# Nanobody recognition of an MmcQ/YjbR family protein

The target is an MmcQ/YjbR family DNA-binding protein from Alphaproteobacteria: MIRATVNAICKSMPSAELTDPWGGGHDTWKIGGKMFASIGSMGGGVAVKCATVQDALHLEDMFGWPRAPYFHRSWVFVPLDTDEAELRHRIEISLAIIRASLTAKLRGTLESNPPQ

The starting binder is a nanobody: QVQLVESGGGLVQPGGSLRLSCAASGFPPGEFAEYLMGWFRQAPGQGLEAVAAIGGDGITTYYADSVKGRFTISRDNSKNTLYLQMNSLRAEDTAVYYCAALESFFPDEEKYVEYWGQGTLVTVSS

Here is the predicted structure of the unmutated complex.
Amino acid sequence: MIRATVNAICKSMPSAELTDPWGGGHDTWKIGGKMFASIGSMGGGVAVKCATVQDALHLEDMFGWPRAPYFHRSWVFVPLDTDEAELRHRIEISLAIIRASLTAKLRGTLESNPPQ
Amino acid sequence: QVQLVESGGGLVQPGGSLRLSCAASGFPPGEFAEYLMGWFRQAPGQGLEAVAAIGGDGITTYYADSVKGRFTISRDNSKNTLYLQMNSLRAEDTAVYYCAALESFFPDEEKYVEYWGQGTLVTVSS
């Protein structure tokens, strides 16, 4: 299954955790509480983060991959019919970016509550 | 550094209206438009509730069921400003309202907020 292939890739990543934030139909993969990959209920692709907005725009231009509509502009929607090696590559890039952001957010910035 | 500053809160009677604004500063040129923006609220003794969100294009929106048809979110990317028009206010809308810049948005889950505002109090009372 194409969806199962993406989930197998994500599961293989160190410390990756699967969640379903909408109560069914979503596979949202996190590291340290932050999302690095998400498959929506429609199952047509996986949302992943790029290093920059310019990288995301380049991928959209080169491959016709759409933007991820409920995400920052640095996220793209990679179709699940994309070559498995490319899917793995894009997920690994996203994981690396999100992992790096965890150290900048360690002092309680992962909490959802506003500062007091 | 990025700062979000809310304004427009206050005391209003049931059925009244308020317009909240959120002025963003510290974003590099053009970067405000890259973020989803949202309004969250917290009533006394309650957890945070996502009220509304709007994509950088100004078109993709979300509203909590409790506010649909009464609240309108909008943004002006040329002024780095987010708005919430609140009509037909009810006592249950009493809360501190927070502006937020989001990495992503999922209703009913732990929010992926990158920047928070300090909050503005809205009190709906007779």

The site includes the target's Y70–R73 loop, neighbouring K49 and W75, and a nonpolar patch of P21, W22 and M35 bordered by K30. The binder's complementarity-determining regions (CDRs) cover these features, while its framework meets the target's tail around P114.

All structures and binding effects described here come from computation rather than measurement. Each variant is built from and compared with the reference, the best design so far. Numbering is sequential along each chain, and residues belong to the binder unless assigned to the target.

## 1. Y35H, F105M, P107N, Y112H

These substitutions leave predicted affinity about the same. In CDR1, H35 still rests against target H72. In CDR3, M105 keeps the backbone hydrogen bond to target Y70 and adds packing there. H112 loses tyrosine's hydrogen bond to target K30, but D108 gains a salt bridge to that lysine, perhaps compensating. The starting design remains the reference.

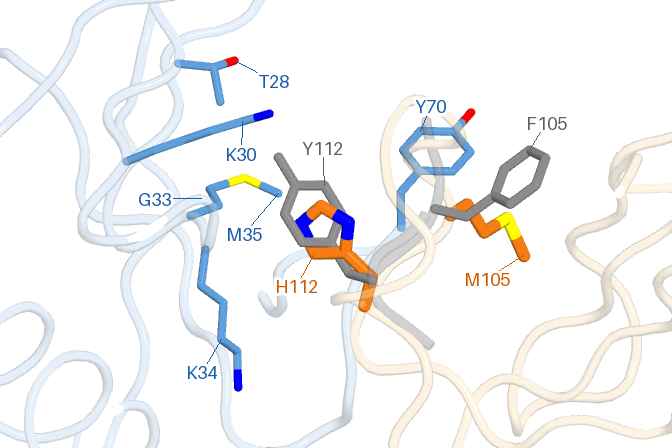
Y112H and F105M near target K30, M35 and Y70, with old side chains gray, new ones orange and target residues blue. Only one of the repeated predictions is pictured each time, with dashes for its possible hydrogen bonds; the text counts only contacts that most of the models share.

## 2. D57W

Predicted affinity falls with D57W in CDR2. The aspartate only grazes target R67, and the variant cannot be placed reliably. A bulky indole may fit poorly where a small acid sat beside arginine, but no modelled contact confirms this.

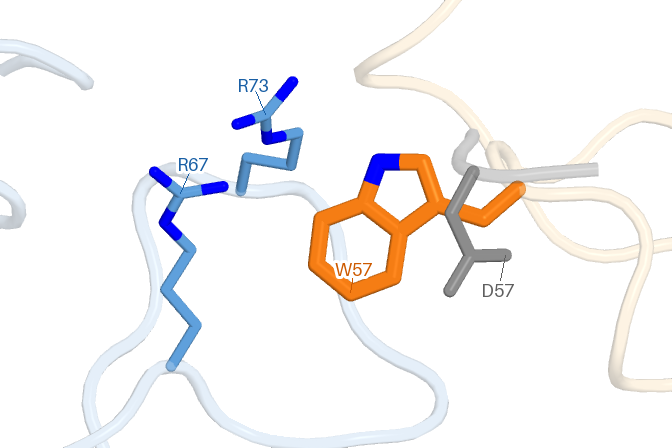
D57W beside target R67 and R73.

## 3. P29S, K111G

P29S in CDR1 and K111G in CDR3 make no appreciable difference to predicted binding. Neither position holds a steady target contact before or after, which plausibly explains the tolerance. Neither substitution is kept.

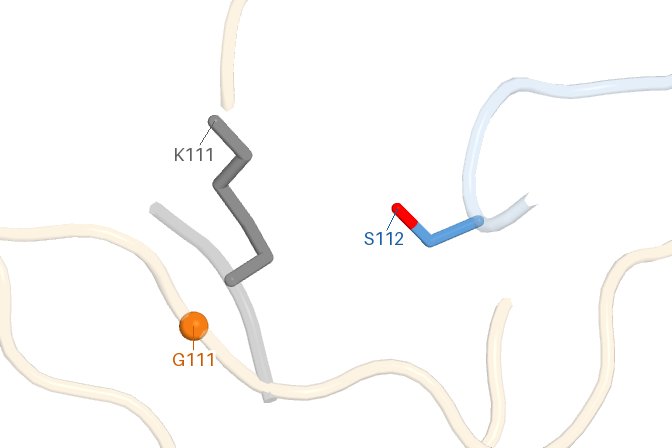
K111G near target S112.

## 4. Y35L, F105V

Y35L with F105V brings a large predicted loss. In the reference, Y35 lies against target H72 and the F105 backbone bonds to target Y70; the variant has no dependable binding geometry. Replacing aromatic rings with branched aliphatic groups may undermine recognition of this loop, though either substitution could be responsible.

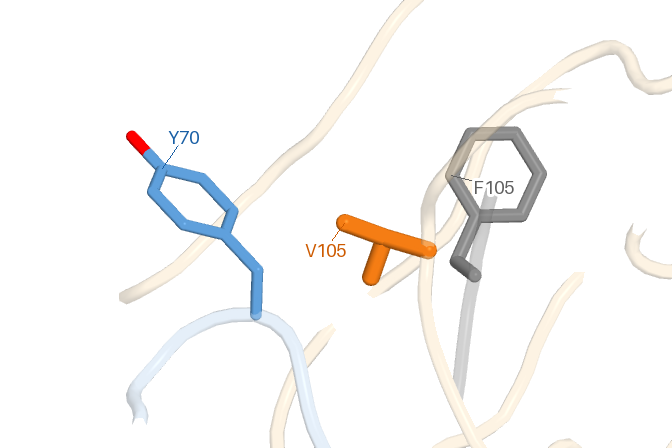
F105V beside target Y70.

## 5. F106A, E110D

F106A and E110D, both in CDR3, are predicted to boost binding. F106 spans target P21, W22, M35 and F71, whereas alanine retains only P21. D110 makes a salt bridge to target K30 that glutamate lacked, and T61 gains a backbone hydrogen bond to target Y70. Removing the ring may let the loop settle better, although the substitutions' effects cannot be separated. This variant becomes the reference.

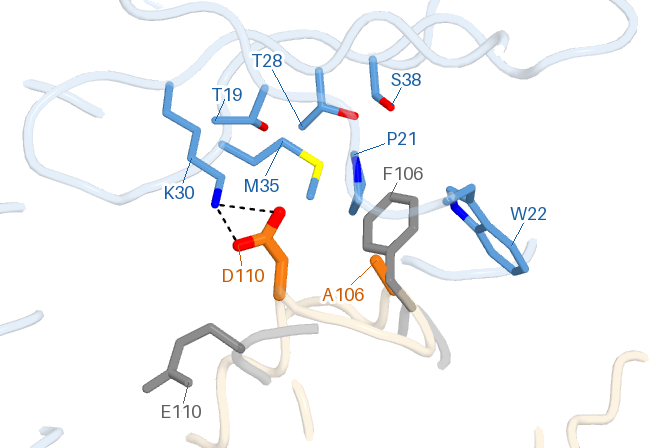
F106A and E110D with target P21, W22, K30 and M35.

## 6. A33Q, E34W, F105Y, P107V

Predicted affinity falls sharply with this combination. A33 has no steady contact, but E34 and F105 form backbone hydrogen bonds with target R73 and Y70, respectively, and P107 leans on target W22. Disturbing CDR1 and CDR3 together may misalign these anchors; the modelled complex is too uncertain to tell.

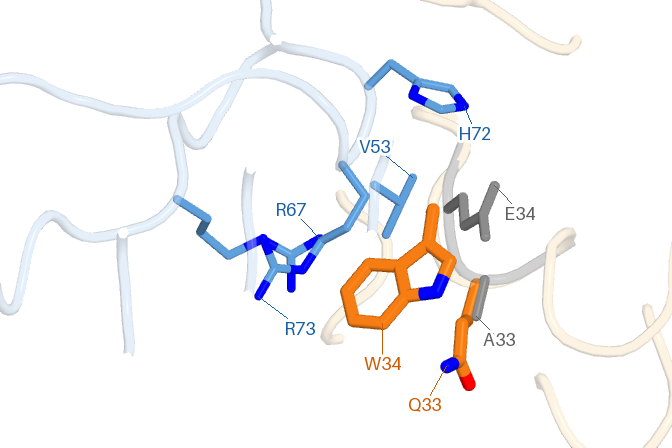
E34W and A33Q laid onto the earlier design's pose, near target V53, H72 and R73.

## 7. G55T, Y115F

G55T with Y115F is predicted to diminish binding. T55 in CDR2 brushes target P69, while position 115 stays out of steady contact. T61 loses its backbone bond to target Y70, although L36 and Y112 gain contacts with target F71 and K30. A side chain in place of glycine may shift CDR2 unfavorably.

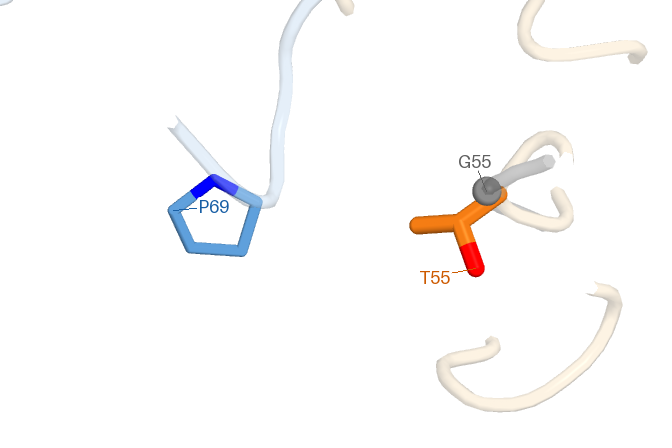
G55T beside target P69.

## 8. D108G, D110I

Predicted binding holds level with D108G and D110I, and the reference stands. G108 gives up faint contacts with target P21 and W22, and I110 cannot form the salt bridge to target K30. That bridge appears dispensable, possibly because Y112 now hydrogen-bonds to the lysine.

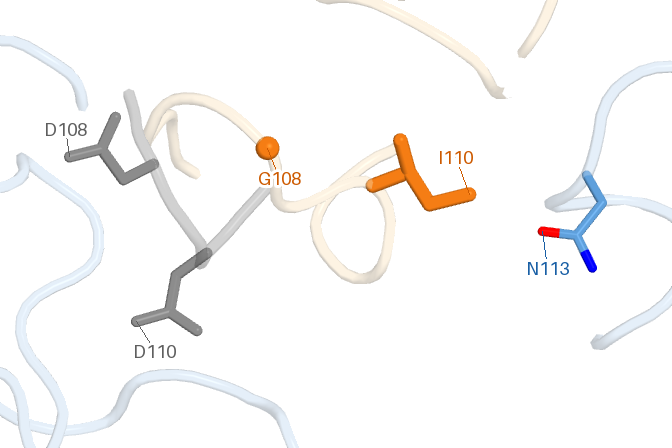
D110I and D108G near target N113, with the old binder laid onto the new pose.

## 9. G55L, P107E, D108E, E114D

A large predicted loss follows these substitutions, and no reliable arrangement of the complex emerges. P107E puts a flexible, charged residue where a rigid ring met target W22, while G55L adds bulk to CDR2. Either could be disruptive, and the conservative exchanges at 108 and 114 may also contribute.

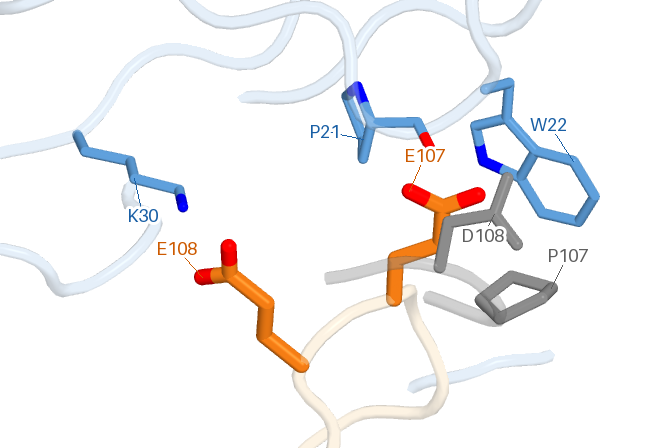
D108E and P107E laid onto the earlier design's pose, near target P21, W22 and K30.

## 10. E34D

Predicted affinity rises with E34D alone. The shorter CDR1 side chain no longer reaches target V53, but the residue keeps its contacts with target H72 and R73, including the backbone bond to R73. A compact acid may suit this spot beside arginine, though no new contact explains the gain. D34 is carried forward.

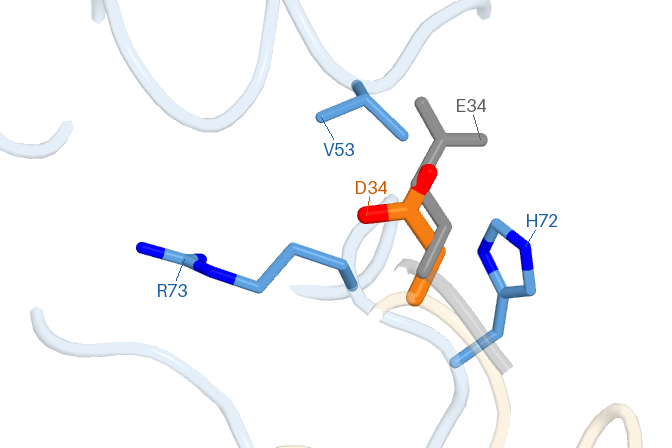
E34D with target V53, H72 and R73.

## 11. S104A, D108H, K111N, Y112E

Together these CDR3 substitutions give a predicted gain. A104 adds target M35 to its contact with target F71, and H108 settles against target W22. N111 loses the lysine's contact with target G33, while E112 still lies along target K34 and M35 and bonds to the latter's backbone.

A methyl group and an imidazole plausibly suit the nonpolar patch better than a hydroxyl and a carboxylate, but neither is tested alone. The whole set enters the reference, despite a lost salt bridge between E114 and target K105.

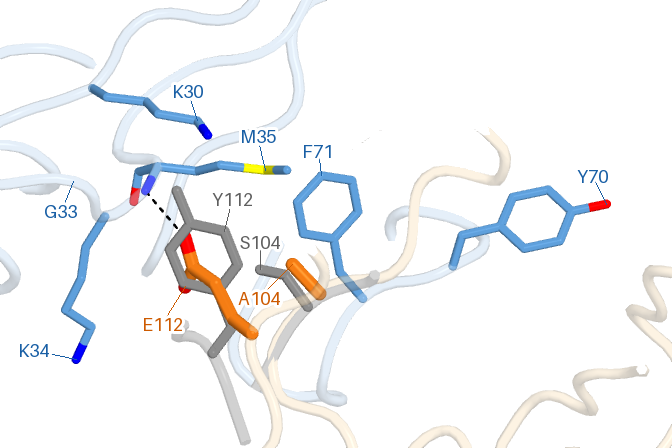
Y112E and S104A with target K34, M35 and F71.

## 12. E103Q

E103Q leaves predicted affinity essentially unchanged and is not kept. The neutral amide loses the salt bridge to target K49 but preserves hydrogen bonds to target W75 and the target H72 backbone. At this side-chain length, charge seems to add little.

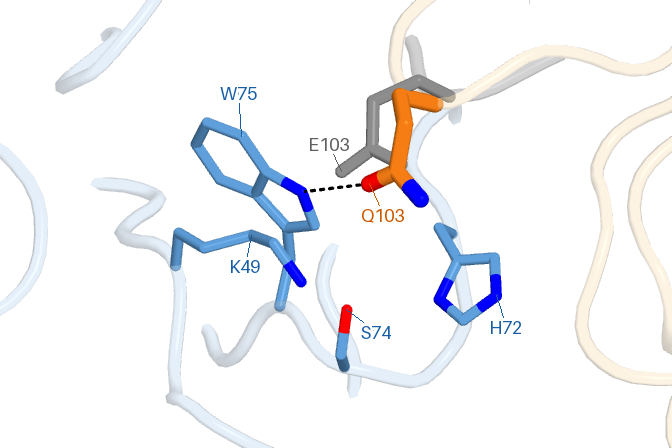
E103Q with target K49, H72 and W75.

## 13. E103D, E109D

Shortening both acids is predicted to boost binding. D103 keeps its salt bridge and hydrogen bonds and now fits closely against target K49 and W75. D109 adds a salt bridge to target K30 and contact with target M35, while framework W116 gains a hydrogen bond to the backbone of target E111. Shorter side chains may draw CDR3 closer. The pair shares the credit and joins the reference.

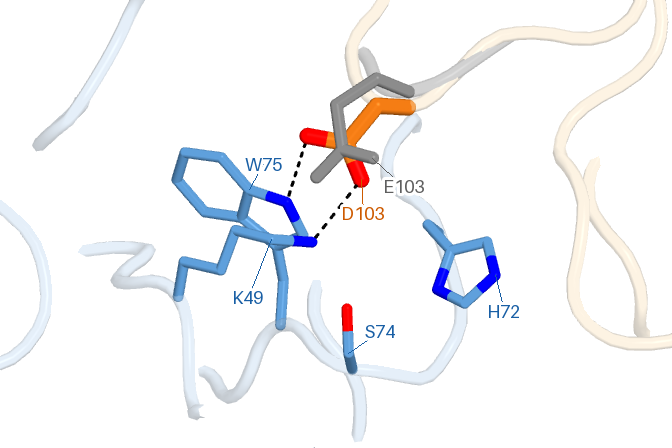
E103D with target K49, H72 and W75.

## 14. D34G, L36P, A106F, D110S

Predicted affinity falls with this set. G34 retains only its backbone bond to target R73, and S110 has no steady partner. P36 gains contact with target F71 and H72, and F106 again reaches target M35 and F71. This broader coverage may be outweighed by glycine and proline reshaping CDR1, or by the cost of accommodating phenylalanine.

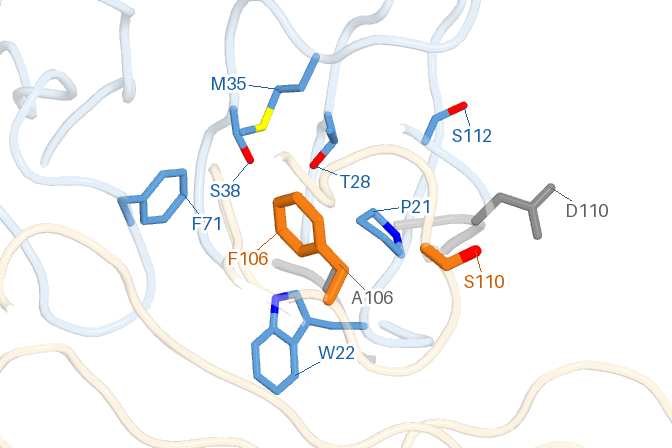
A106F and D110S with target W22, M35, F71 and S112.

## 15. Y35N, F105Y

Y35N and F105Y are predicted to diminish binding greatly. N35 scarcely reaches target H72, and D34 loses contact with it too. Y105 keeps the backbone bond but loses phenylalanine's packing against target W22 and Y70. The smaller residue at 35 and the added hydroxyl at 105 may each loosen the fit.

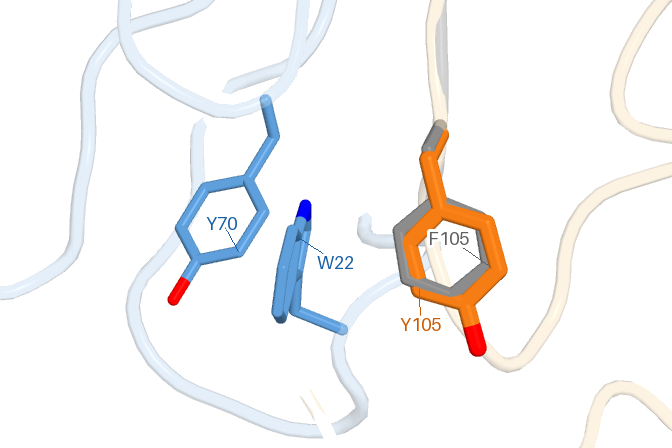
F105Y with target W22 and Y70.

## 16. D34Y, A106V

D34Y with A106V produces a predicted loss. Y34 reaches target V53, as glutamate did, but V106 and F105 both lose contact with target W22, and framework L48 and Y98 part from target P114. Extra bulk at either position may tilt the binder away from these surfaces.

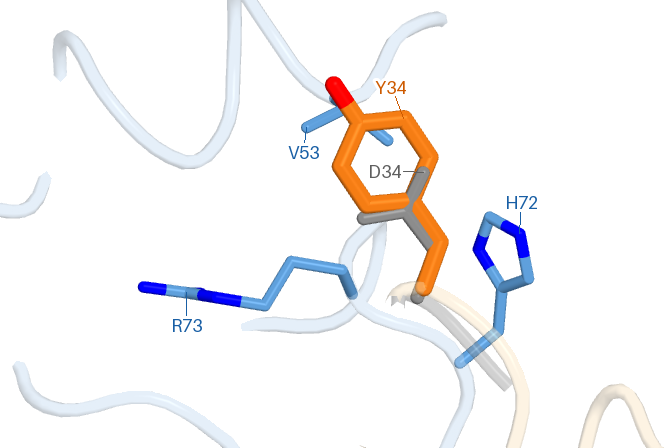
D34Y with target V53, H72 and R73.

## 17. L36A, D57G, D109P, V113I

Predicted affinity falls with these substitutions. P109 forfeits the salt bridge to target K30 and packing against target P21 and M35, and neighbouring H108 leaves target W22. A36 still meets target Y70, while positions 57 and 113 remain marginal. Proline, uncharged and restrictive to the backbone, is the likeliest cause, though it is not isolated.

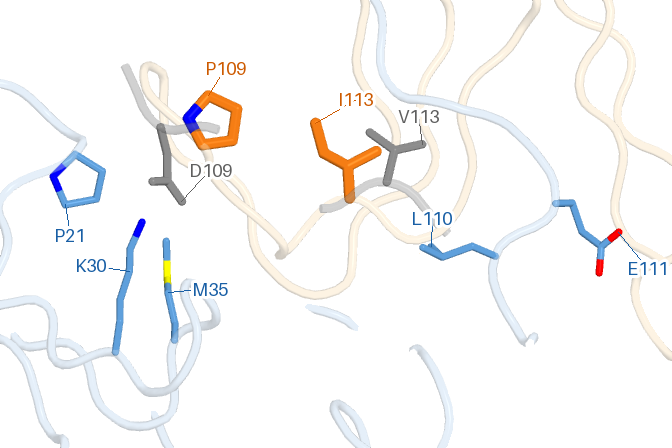
D109P and V113I with target P21, K30, M35 and E111.

## The resulting design

Variant 13 is the best overall, with a large predicted gain over the start and a confidently modelled interface. It carries E34D, E103D, S104A, F106A, D108H, E109D, E110D, K111N and Y112E.

Its sequence is: QVQLVESGGGLVQPGGSLRLSCAASGFPPGEFADYLMGWFRQAPGQGLEAVAAIGGDGITTYYADSVKGRFTISRDNSKNTLYLQMNSLRAEDTAVYYCAALDAFAPHDDNEVEYWGQGTLVTVSS

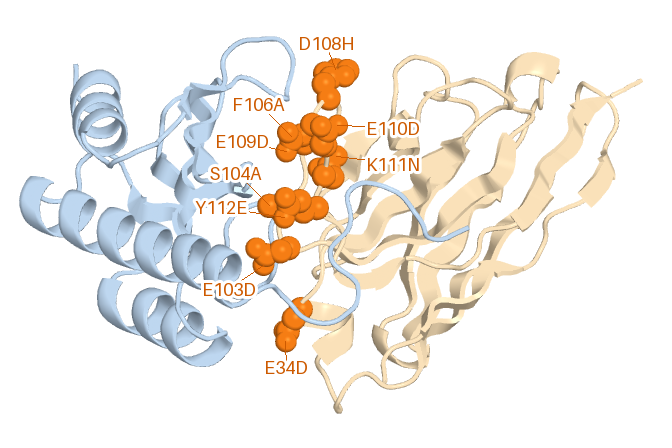
The final complex, with the target pale blue, the binder pale orange and side chains that differ from the start as orange spheres.

## What the target wants

The predictions favor a binder that grips the target's Y70–R73 loop through backbone hydrogen bonds from positions 34, 61, 103 and 105, while framework L48, Y98 and W116 hold the target's tail. Short acids are preferred at 34 beside target R73, at 103 beside target K49 and at 109 beside target K30, though only D34 shows its benefit alone.

Around target P21, W22, M35 and F71, the favored CDR3 combines small alanines at 104 and 106 with the rings of F105, P107 and H108. Position 35 appears to need an aromatic ring against target H72, and 105 a nonpolar side chain such as phenylalanine or methionine. Positions 29, 110 and 111 are more permissive.

The predictions disfavor tryptophan at 57. With less certainty, because the substitutions come in groups, they also disfavor bulk at 34, 55 or 106, valine or tyrosine at 105, and proline at 36 or 109. On this surface, modelled binding often benefits more from a compact fit than from a side chain's wider reach.